# Fitting a minibinder to the helix, strands and loops of a coral protease

A surface that mixes nonpolar side chains with exposed backbone and charged groups asks two things of a partner: it must cover the greasy patches, and it must compensate polar groups for the water they lose. Such was the site on mitochondrial inner membrane protease subunit 1 from Scleractinia, the stony corals, where a helical stretch adjoined largely hydrophobic strands and polar loops.

Target sequence: MTTRLVHKLLQGGCVTASACCVLNFIWEHVVELIVLSGPSMIPTFNLREDGDLVVTEHLSSYFRTIKKGDVVIVKSPEEPNNLICKRIAAMGGELIRTDTDGKDSFKIPKGHLWLLGDNFEYSKDSRDFGPVPYGLIRGRVCFKVWPVNEFGKVRNPFGDR

The binder was a 63-residue protein with two helices joined by a loop.

Starting sequence: EEEEEKEEIKEILKEHERISLKIIHELIKLVKKNGPNENTQKVARVVFQVLITTHFILLFLLQ

Modelled complex:
């Protein structure tokens, strides 16, 4: 009994250490879970209740494969400790019209992104703080996992991966 | 004896699942209040790592 229990505890300790290392590596470099707050991405997120739980992957940010229409988690340009969730409306080098008739336009600087919330009227985004450097991107939102009845892949309207 | 040990572990696993749901709800409340930020993500990382690791340990002990 005692010897068998000690052996089980040692095996459990090894499994635990391995799991911790793997989970830590995955969270740091592959994916992390984020709870979204606020109305800026309705109806994509937080439609029924505030607090959708999403999976955010880091790999697209690392390999610079993020593209127009992707939903991203970004360090807020105004408050860098805060994270915001927005959709990429335009990439660096593209022109953004600044009025209804397109008479004024703005060329997005290389290495920057133009971010818009899906809930246009209730989003503070690039219309307010300008283009956002690519380096502030933390990751791309790929799945909604909570609420469970809304589980699913986050779609890119210009084409999925 | 081994069967009794496994039944005890199954009871602990059920309790772990119940407590885990409570902790996840509290984490969601925390982020709703403070918004997602670097600090709330550090808390989330620790919470999910502990809950997931504990769950796997209990499953391993059932083998």
């Amino acid at each position: 009994m005692t010897t068998r229990l000690v052996h089980k505890l040692l095996q459990g300790g090894c499994v635990t250490a391995s799991a911790c290392c793997v989970l830590n590596f995955i969270w740091e470099h592959v994916v992390e879970l984020i709870v979204l707050s606020g109305p800026s991405m309705i109806p994509t997120f937080n439609l029924r209740e505030d607090g959708d739980l999403v999976v955010t992957e880091h790999l697209s940010s690392y390999f610079r494969t993020i593209k127009k229409g992707d939903v991203v988690i970004v360090k807020s340009p105004e408050e860098p400790n805060n994270l915001i969730c927005k959709r990429i409306a335009a990439m660096g080098g593209e022109l953004i019209r600044t009025d209804t008739d397109g008479k004024d336009s703005f060329k997005i600087p290389k290495g920057h992104l133009w971010l818009l919330g899906d809930n246009f009227e209730y989003s503070k985004d690039s219309r307010d703080f300008g283009p956002v450097p690519y380096g502030l991107i933390r990751g791309r939102v790929c799945f909604k996992v909570w609420p469970v009845n809304e589980f699913g892949k986050v779609r890119n309207p210009f084409g999925d991966r | 004896e081994e069967e009794e040990e496994k039944e005890e572990i199954k009871e602990i696993l059920k309790e772990h699942e119940r407590i885990s749901l409570k902790i996840i709800h509290e984490l969601i409340k925390l982020v709703k209040k403070n918004g997602p930020n670097e600090n709330t993500q550090k808390v989330a990382r620790v919470v999910f790592q502990v809950l997931i690791t504990t769950h796997f340990i209990l499953l391993f002990l059932l083998q």

All structures and changes in binding described here came from computer modelling of the interface, and none was measured. Each trial applied several mutations to the running best and was compared with it.

## Trial 1: K32A and P36M

With K32A and P36M, predicted affinity rose, and the variant became the running best. In the binder's loop, Met36 kept proline's backbone hydrogen bond to target Leu83 and added packing against Leu36, Ser37, Leu83 and Ile84. In the first helix, Ala32 traded lysine's bond to the target's Asp50 backbone for one from its own backbone to Ser37. Added nonpolar burial plausibly helped, although neither mutation was tested alone.

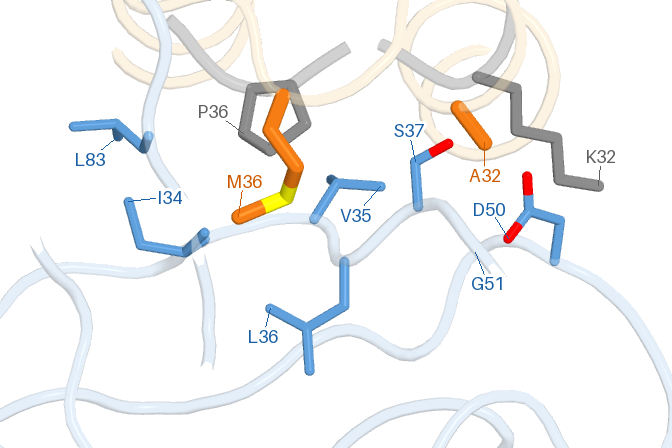
P36M and K32A near target Leu36, Ser37, Asp50 and Leu83, with old side chains gray, new ones orange and target residues blue. Dashes in these pictures mark polar contacts in a single prediction; the text counts only contacts that most of the models share.

## Trial 2: E1S, L21Y and I57T

E1S, L21Y and I57T raised predicted affinity and were carried forward. Leu21 in the binder's first helix had only grazed target Trp146, whereas the broader tyrosine rested against it. In the second helix, Thr57 replaced isoleucine's packing on target Thr16 with a hydrogen bond. Aromatic contact or hydroxyl pairing could explain the gain, since the binder's first residue had no lasting partner in either form.

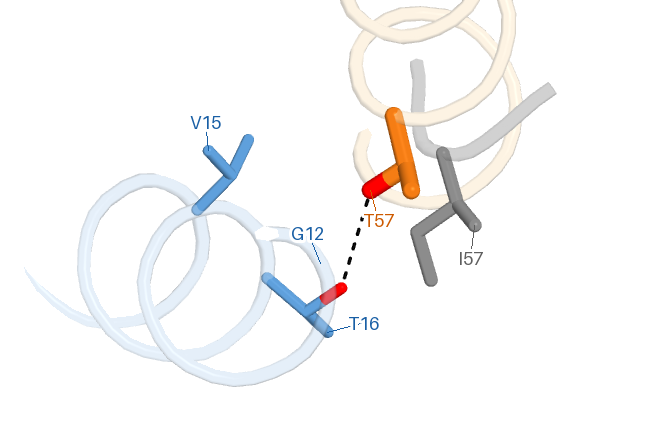
I57T beside target Gly12, Val15 and Thr16.

## Trial 3: F48M, T53V and F56I

F48M, T53V and F56I, all in the second helix, left predicted affinity about level and were not kept. Binder Met48 retained phenylalanine's contacts with target Trp27 and Leu33 but lost Leu53. Binder Val53 reached beyond target Thr16 to Ala19 and Cys20, and the new Ile56 met Ala19, which its predecessor had not. Gains and losses may have cancelled.

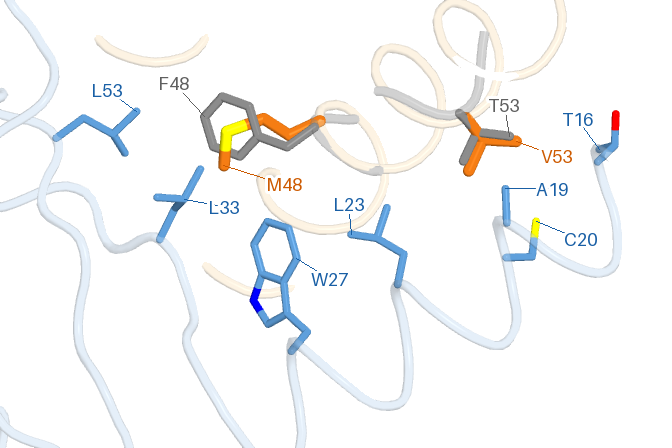
T53V and F48M with target Thr16, Ala19, Cys20, Trp27, Leu33 and Leu53.

## Trial 4: Q41V, I52T and F60Y

After Q41V, I52T and F60Y in the second helix, predicted affinity fell steeply. Binder Gln41 had lain against target Ile34 and Val35 and hydrogen-bonded to the Val35 backbone, a bond that valine's side chain cannot make. Binder Thr52 still met target Leu23 but offered less nonpolar surface. Either change might have outweighed the new hydrogen bond from Tyr60 to target Gln11.

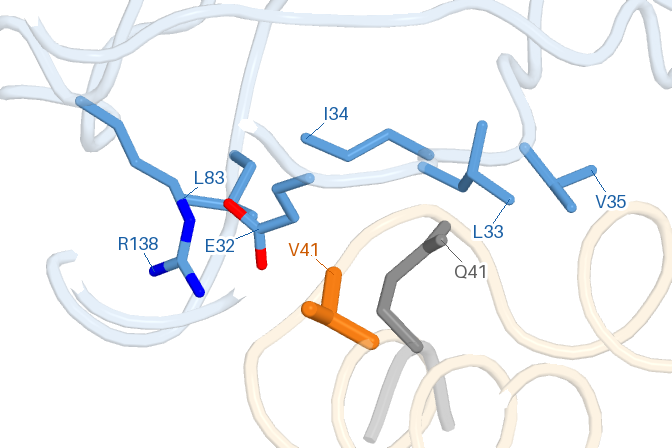
Q41V among target Glu32, Ile34, Val35, Leu83 and Arg138.

## Trial 5: G35I, M36E, R45S and F48D

G35I, M36E, R45S and F48D brought a large fall in predicted affinity. The variant could not be placed reliably, so its contacts were unknown. Binder Met36 and Phe48 had covered hydrophobic patches, where carboxylates would probably be costly to bury. Serine also removed the arginine that had paired with target Glu28, while isoleucine in place of glycine may have strained the binder's loop.

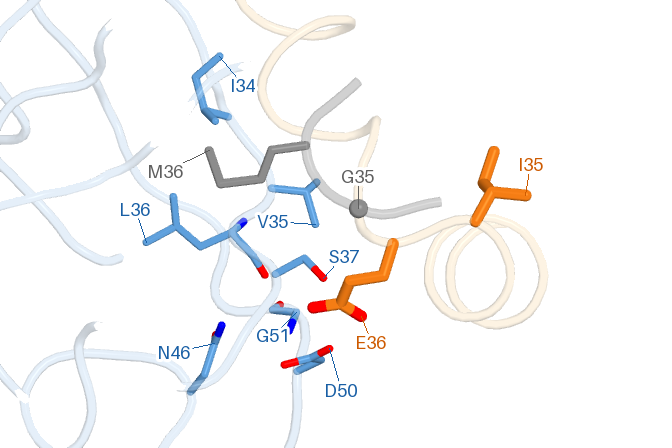
M36E and G35I laid onto the earlier design's pose, near target Val35, Leu36, Ser37 and Asp50.

## Trial 6: Y21V, H25T and A32K

The first-helix mutations Y21V, H25T and A32K lowered predicted affinity. The rings of binder Tyr21 and His25 had both leaned on target Trp146, and their shorter replacements lost hold of it. The restored Lys32 touched target Asp50 but lacked alanine's backbone bond to Ser37. Uncovering the tryptophan was one likely cost, alongside reduced packing by binder Ile28.

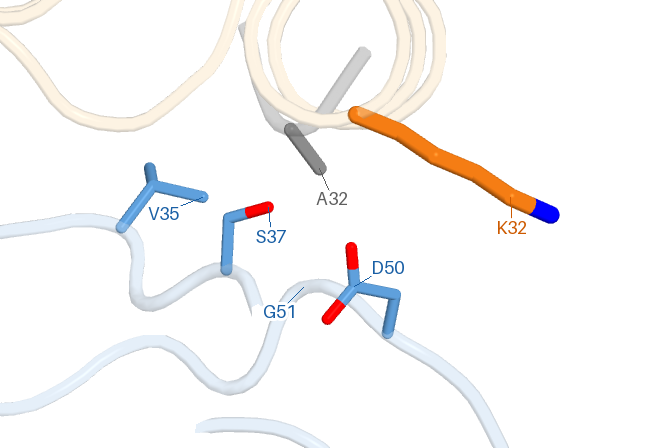
A32K beside target Val35, Ser37, Asp50 and Gly51.

## Trial 7: I28L, M36D, N37L and F60H

When I28L, M36D, N37L and F60H were combined, predicted affinity dropped sharply. No dependable model of the complex emerged, leaving only the old contacts as clues. Aspartate put a charge where binder Met36 had met nonpolar residues, and leucine removed the amide of Asn37, which had bonded to target Asn82. The changes to binder Ile28, against the strands, and Phe60, against target Val15, may also have contributed.

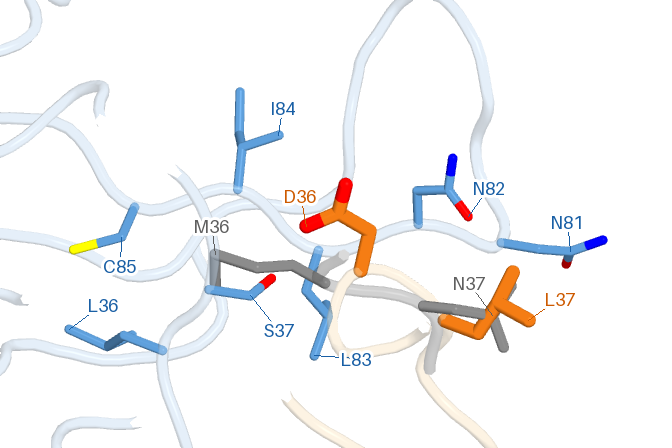
M36D and N37L with target Leu36, Asn82, Leu83 and Ile84.

## Trial 8: M36Q and T53N

M36Q and T53N sent predicted affinity far below that of the running best. Binder Gln36 gained hydrogen bonds to the backbone of target Ser37 and Leu83 but lost methionine's packing on Ile84 and Cys85. Binder Asn53 still touched target Thr16, while its neighbour Ile52 lost target Leu23. The new bonds apparently did not repay the lost packing and the cost of stripping water from amides.

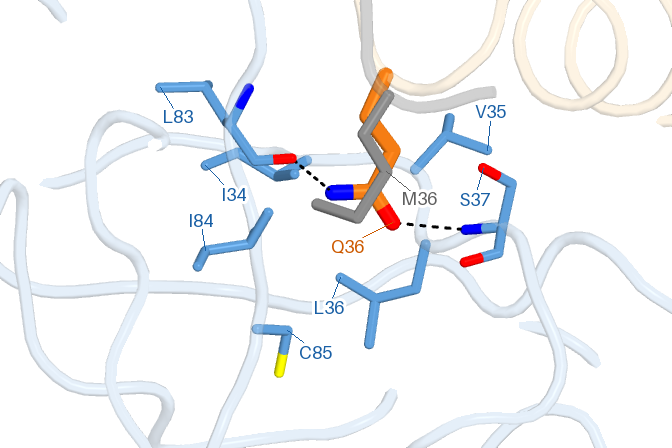
M36Q among target Leu36, Ser37, Leu83, Ile84 and Cys85.

## Trial 9: H25K, V31A and T53V

With H25K, V31A and T53V, predicted affinity hardly moved, and the running best stood. In the binder's first helix, Lys25 preserved the contact with target Trp146, and Ala31 the one with target Val35. Binder Val53 rested on target Cys20 where threonine had met Thr16. Contacts were thus maintained or exchanged, consistent with the level result.

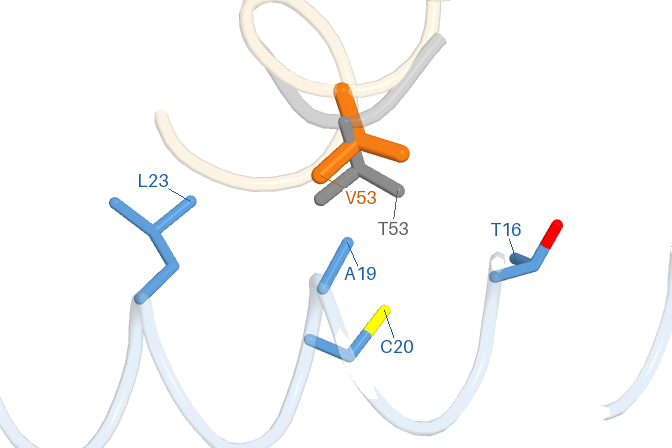
T53V facing target Thr16, Ala19, Cys20 and Leu23.

## Trial 10: H25K, V31A, A44V and F56I

H25K, V31A, A44V and F56I produced a rise in predicted affinity, and all entered the running best. Binder Lys25 and Ala31 again preserved existing contacts. Previously unengaged positions in the second helix found partners, Val44 on target Val35 and Ile56 on target Ala19. This added nonpolar packing was a plausible cause. Only A44V had not already appeared in a neutral variant, but it was never isolated.

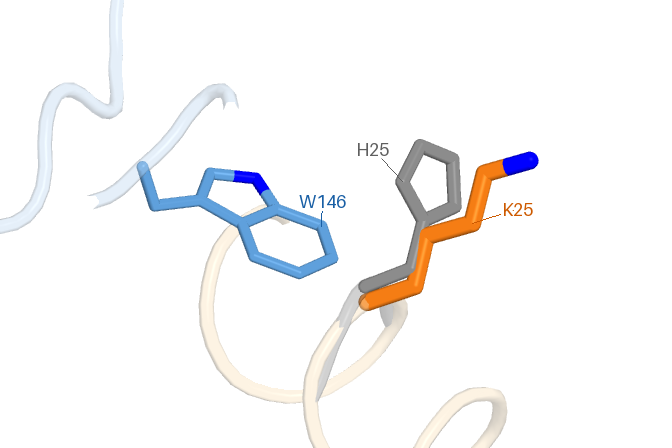
H25K beside target Trp146.

## Trial 11: M36V and Q41F

Following M36V and Q41F, predicted affinity fell a long way. Binder Val36 held on to target Leu36 and Leu83 but no longer reached Ser37 or Ile84. Binder Phe41 lay against target Ile34, Leu83 and Arg138, without glutamine's bond to the Val35 backbone. Hydrophobicity alone seemed a poor substitute for reach and a well-placed amide.

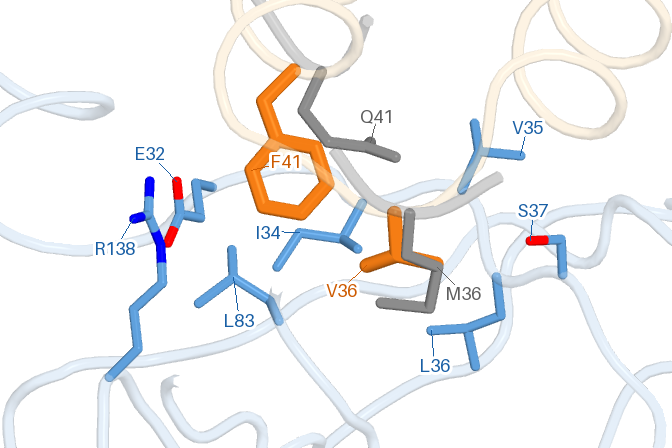
M36V and Q41F with target Ile34, Val35, Leu36, Leu83 and Arg138.

## Trial 12: V43I, T53V and F60H

V43I, T53V and F60H made no appreciable difference to predicted affinity and were set aside. Binder position 43, in the second helix, stayed out of contact. Val53 added packing on target Ala19 and Cys20, while binder His60 kept target Val15 but lost Gln11. These changes were perhaps minor or offsetting.

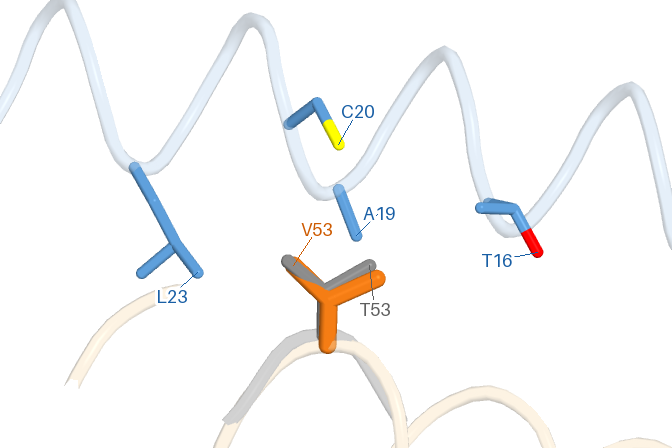
T53V alongside target Thr16, Ala19, Cys20 and Leu23.

## Trial 13: E2L, K25Y, R45K and T53I

Under E2L, K25Y, R45K and T53I, predicted affinity held roughly steady, so none was retained. Binder Ile53 spread from target Thr16 to Ala19, Cys20 and Leu23. Binder Lys45 stayed on target Trp27 but lost arginine's hydrogen bond to Asn24 and salt bridge with Glu28, possibly balancing that gain. Like their predecessors, binder Leu2 only brushed target Arg4, and Tyr25 covered target Trp146.

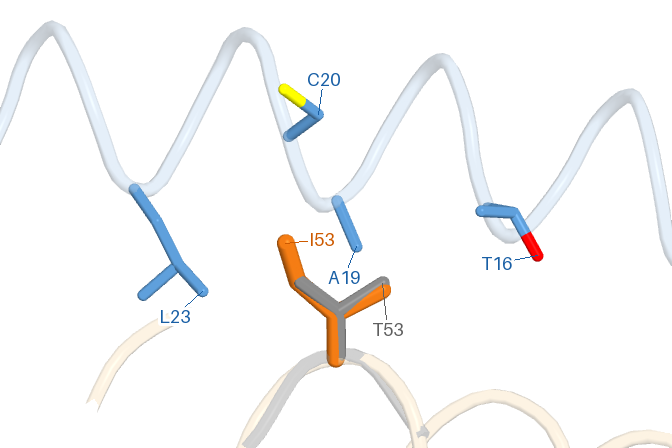
T53I facing target Thr16, Ala19, Cys20 and Leu23.

## Trial 14: M36G, Q41N and F60Y

M36G, Q41N and F60Y cut predicted affinity severely. Binder Gly36 kept the backbone bond to target Leu83 but had no side chain to pack. Asn41, a methylene shorter than the binder's glutamine, missed the backbone of target Val35. Binder Tyr60 again bonded to target Gln11, which appeared too little to make up for those losses.

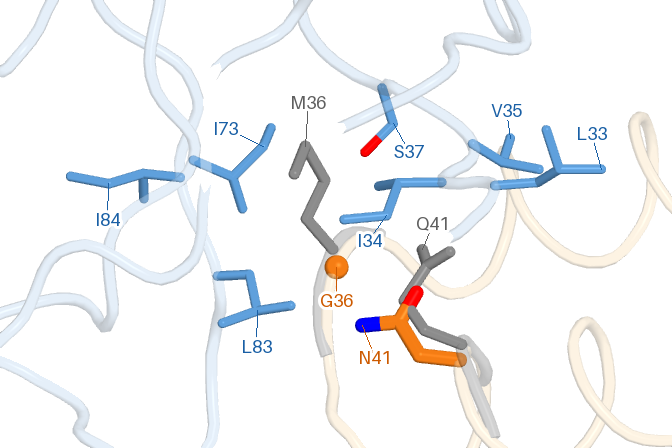
M36G and Q41N near target Ile34, Val35, Ser37, Leu83 and Ile84.

## Trial 15: L30Y, T53V and H55F

L30Y, T53V and H55F left predicted affinity essentially unchanged, and the running best remained. Binder positions 30 and 55, one in each helix, had no persistent contact before or after. Val53 once more extended to target Ala19 and Cys20, suggesting that extra packing from this position was worth little.

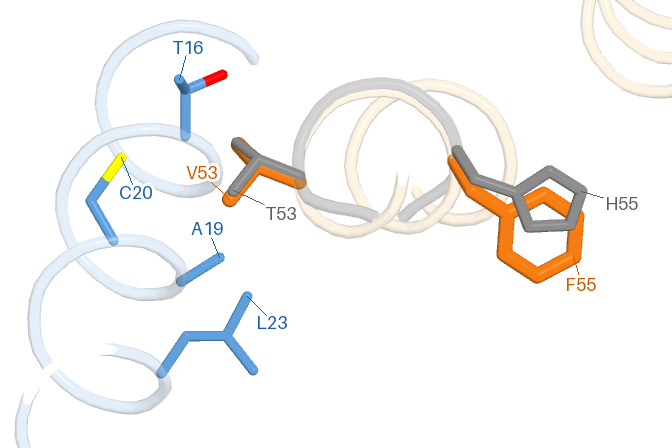
T53V and H55F with target Thr16, Ala19, Cys20 and Leu23.

## Trial 16: I28Y and V44I

With I28Y and V44I came a steep fall in predicted affinity. Both larger side chains still touched target Val35, but binder Tyr28 lost isoleucine's contact with target Gly51. Binder Tyr21 and Ile24 also parted from target Trp146, and binder Glu5 from target Lys8. Extra bulk against the strands may have shifted the first helix.

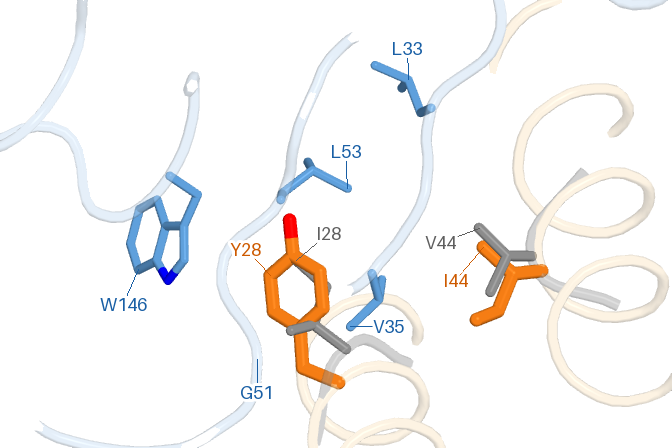
I28Y and V44I among target Val35, Gly51, Leu53 and Trp146.

## Trial 17: A32H, E38S, R45Y and I56Y

A32H, E38S, R45Y and I56Y greatly reduced predicted affinity. The binder's position was too uncertain to assign new contacts. The mutations removed the charges behind salt bridges from binder Glu38 to target Arg138 and from binder Arg45 to target Glu28. They also put rings where smaller residues had met target Asp50 and Ala19, so crowding was another possible cause.

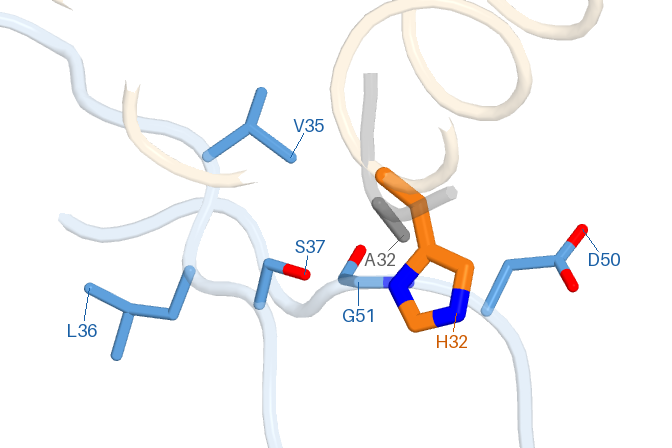
A32H near target Ser37, Asp50 and Gly51.

## Trial 18: A32L, F48R and I56S

Once A32L, F48R and I56S were introduced, predicted affinity plunged. Here too, the bound arrangement was unresolved. Arginine probably suited the patch of target Trp27, Leu33 and Leu53 less well than phenylalanine had. Leucine may have crowded the binder's approach to target Ser37, and serine offered little nonpolar surface to target Ala19.

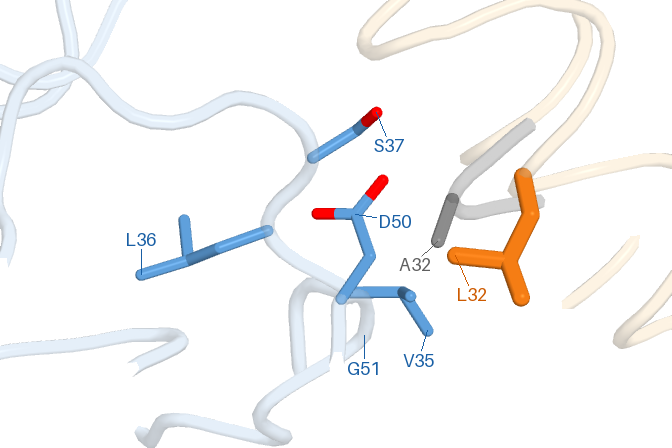
A32L beside target Ser37, Asp50 and Gly51.

## Trial 19: Y21F, I24M, A32T and F60I

Y21F, I24M, A32T and F60I led to much lower predicted affinity. Binder Phe21 and Thr32 preserved their predecessors' contacts. Met24, however, lost target Trp146, and binder Ile60 merely skimmed target Val15 where phenylalanine had covered both it and Gln11. Binder Phe48 also lost target Leu53. The interface seemed to loosen in several places, with no single mutation clearly responsible.

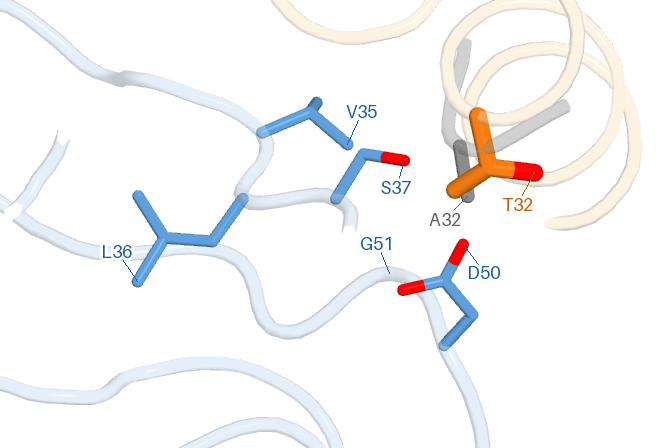
A32T with target Ser37, Asp50 and Gly51.

## The resulting design

The overall best came from trial 10 and carried E1S, L21Y, H25K, V31A, K32A, P36M, A44V, F56I and I57T. Its predicted affinity was far above that of the start, and its interface was modelled with confidence.

Final sequence: SEEEEKEEIKEILKEHERISYKIIKELIKLAAKNGMNENTQKVVRVVFQVLITTHITLLFLLQ

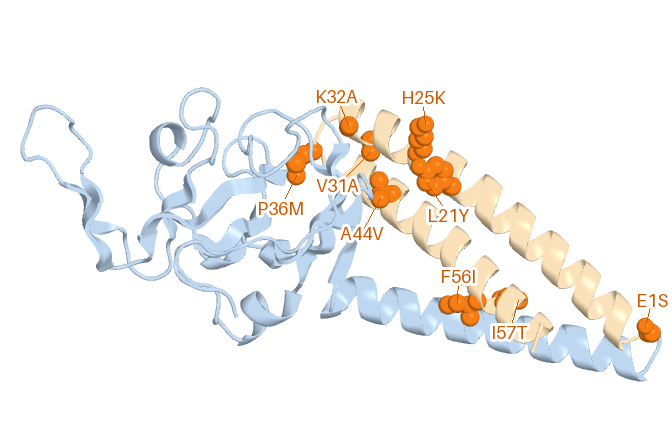
The whole final complex, with the target pale blue, the binder pale orange and side chains that differ from the start as orange spheres.

## What this target wants from a binder

The predictions favored a long, flexible, nonpolar methionine at binder position 36, against target Leu36, Leu83 and Ile84. Nearby, they favored a small alanine at 32 and a glutamine at 41 long enough to reach the backbone of target Val35. Because mutations always came in groups, these preferences remained inferences.

Over the strands, the favored binder gathered Tyr21, Ile24 and Ile28 around target Trp146, set a compact Val44 on target Val35, and kept position 48 hydrophobic. Along the target's helical stretch, it offered nonpolar Ile52 and Ile56, the hydroxyl of Thr57 and a ring at 60. Binder Glu5, Glu38 and Arg45 supplied complementary charges, while positions 25 and 53 tolerated several side chains.

The predictions disfavored variants with charge at binder position 36 or 48, a polar or shortened residue at 36, replacement of Gln41, or added bulk at 32 or at 28 and 44 together. Extra hydrogen bonds did not rescue predicted affinity when that close fit was lost.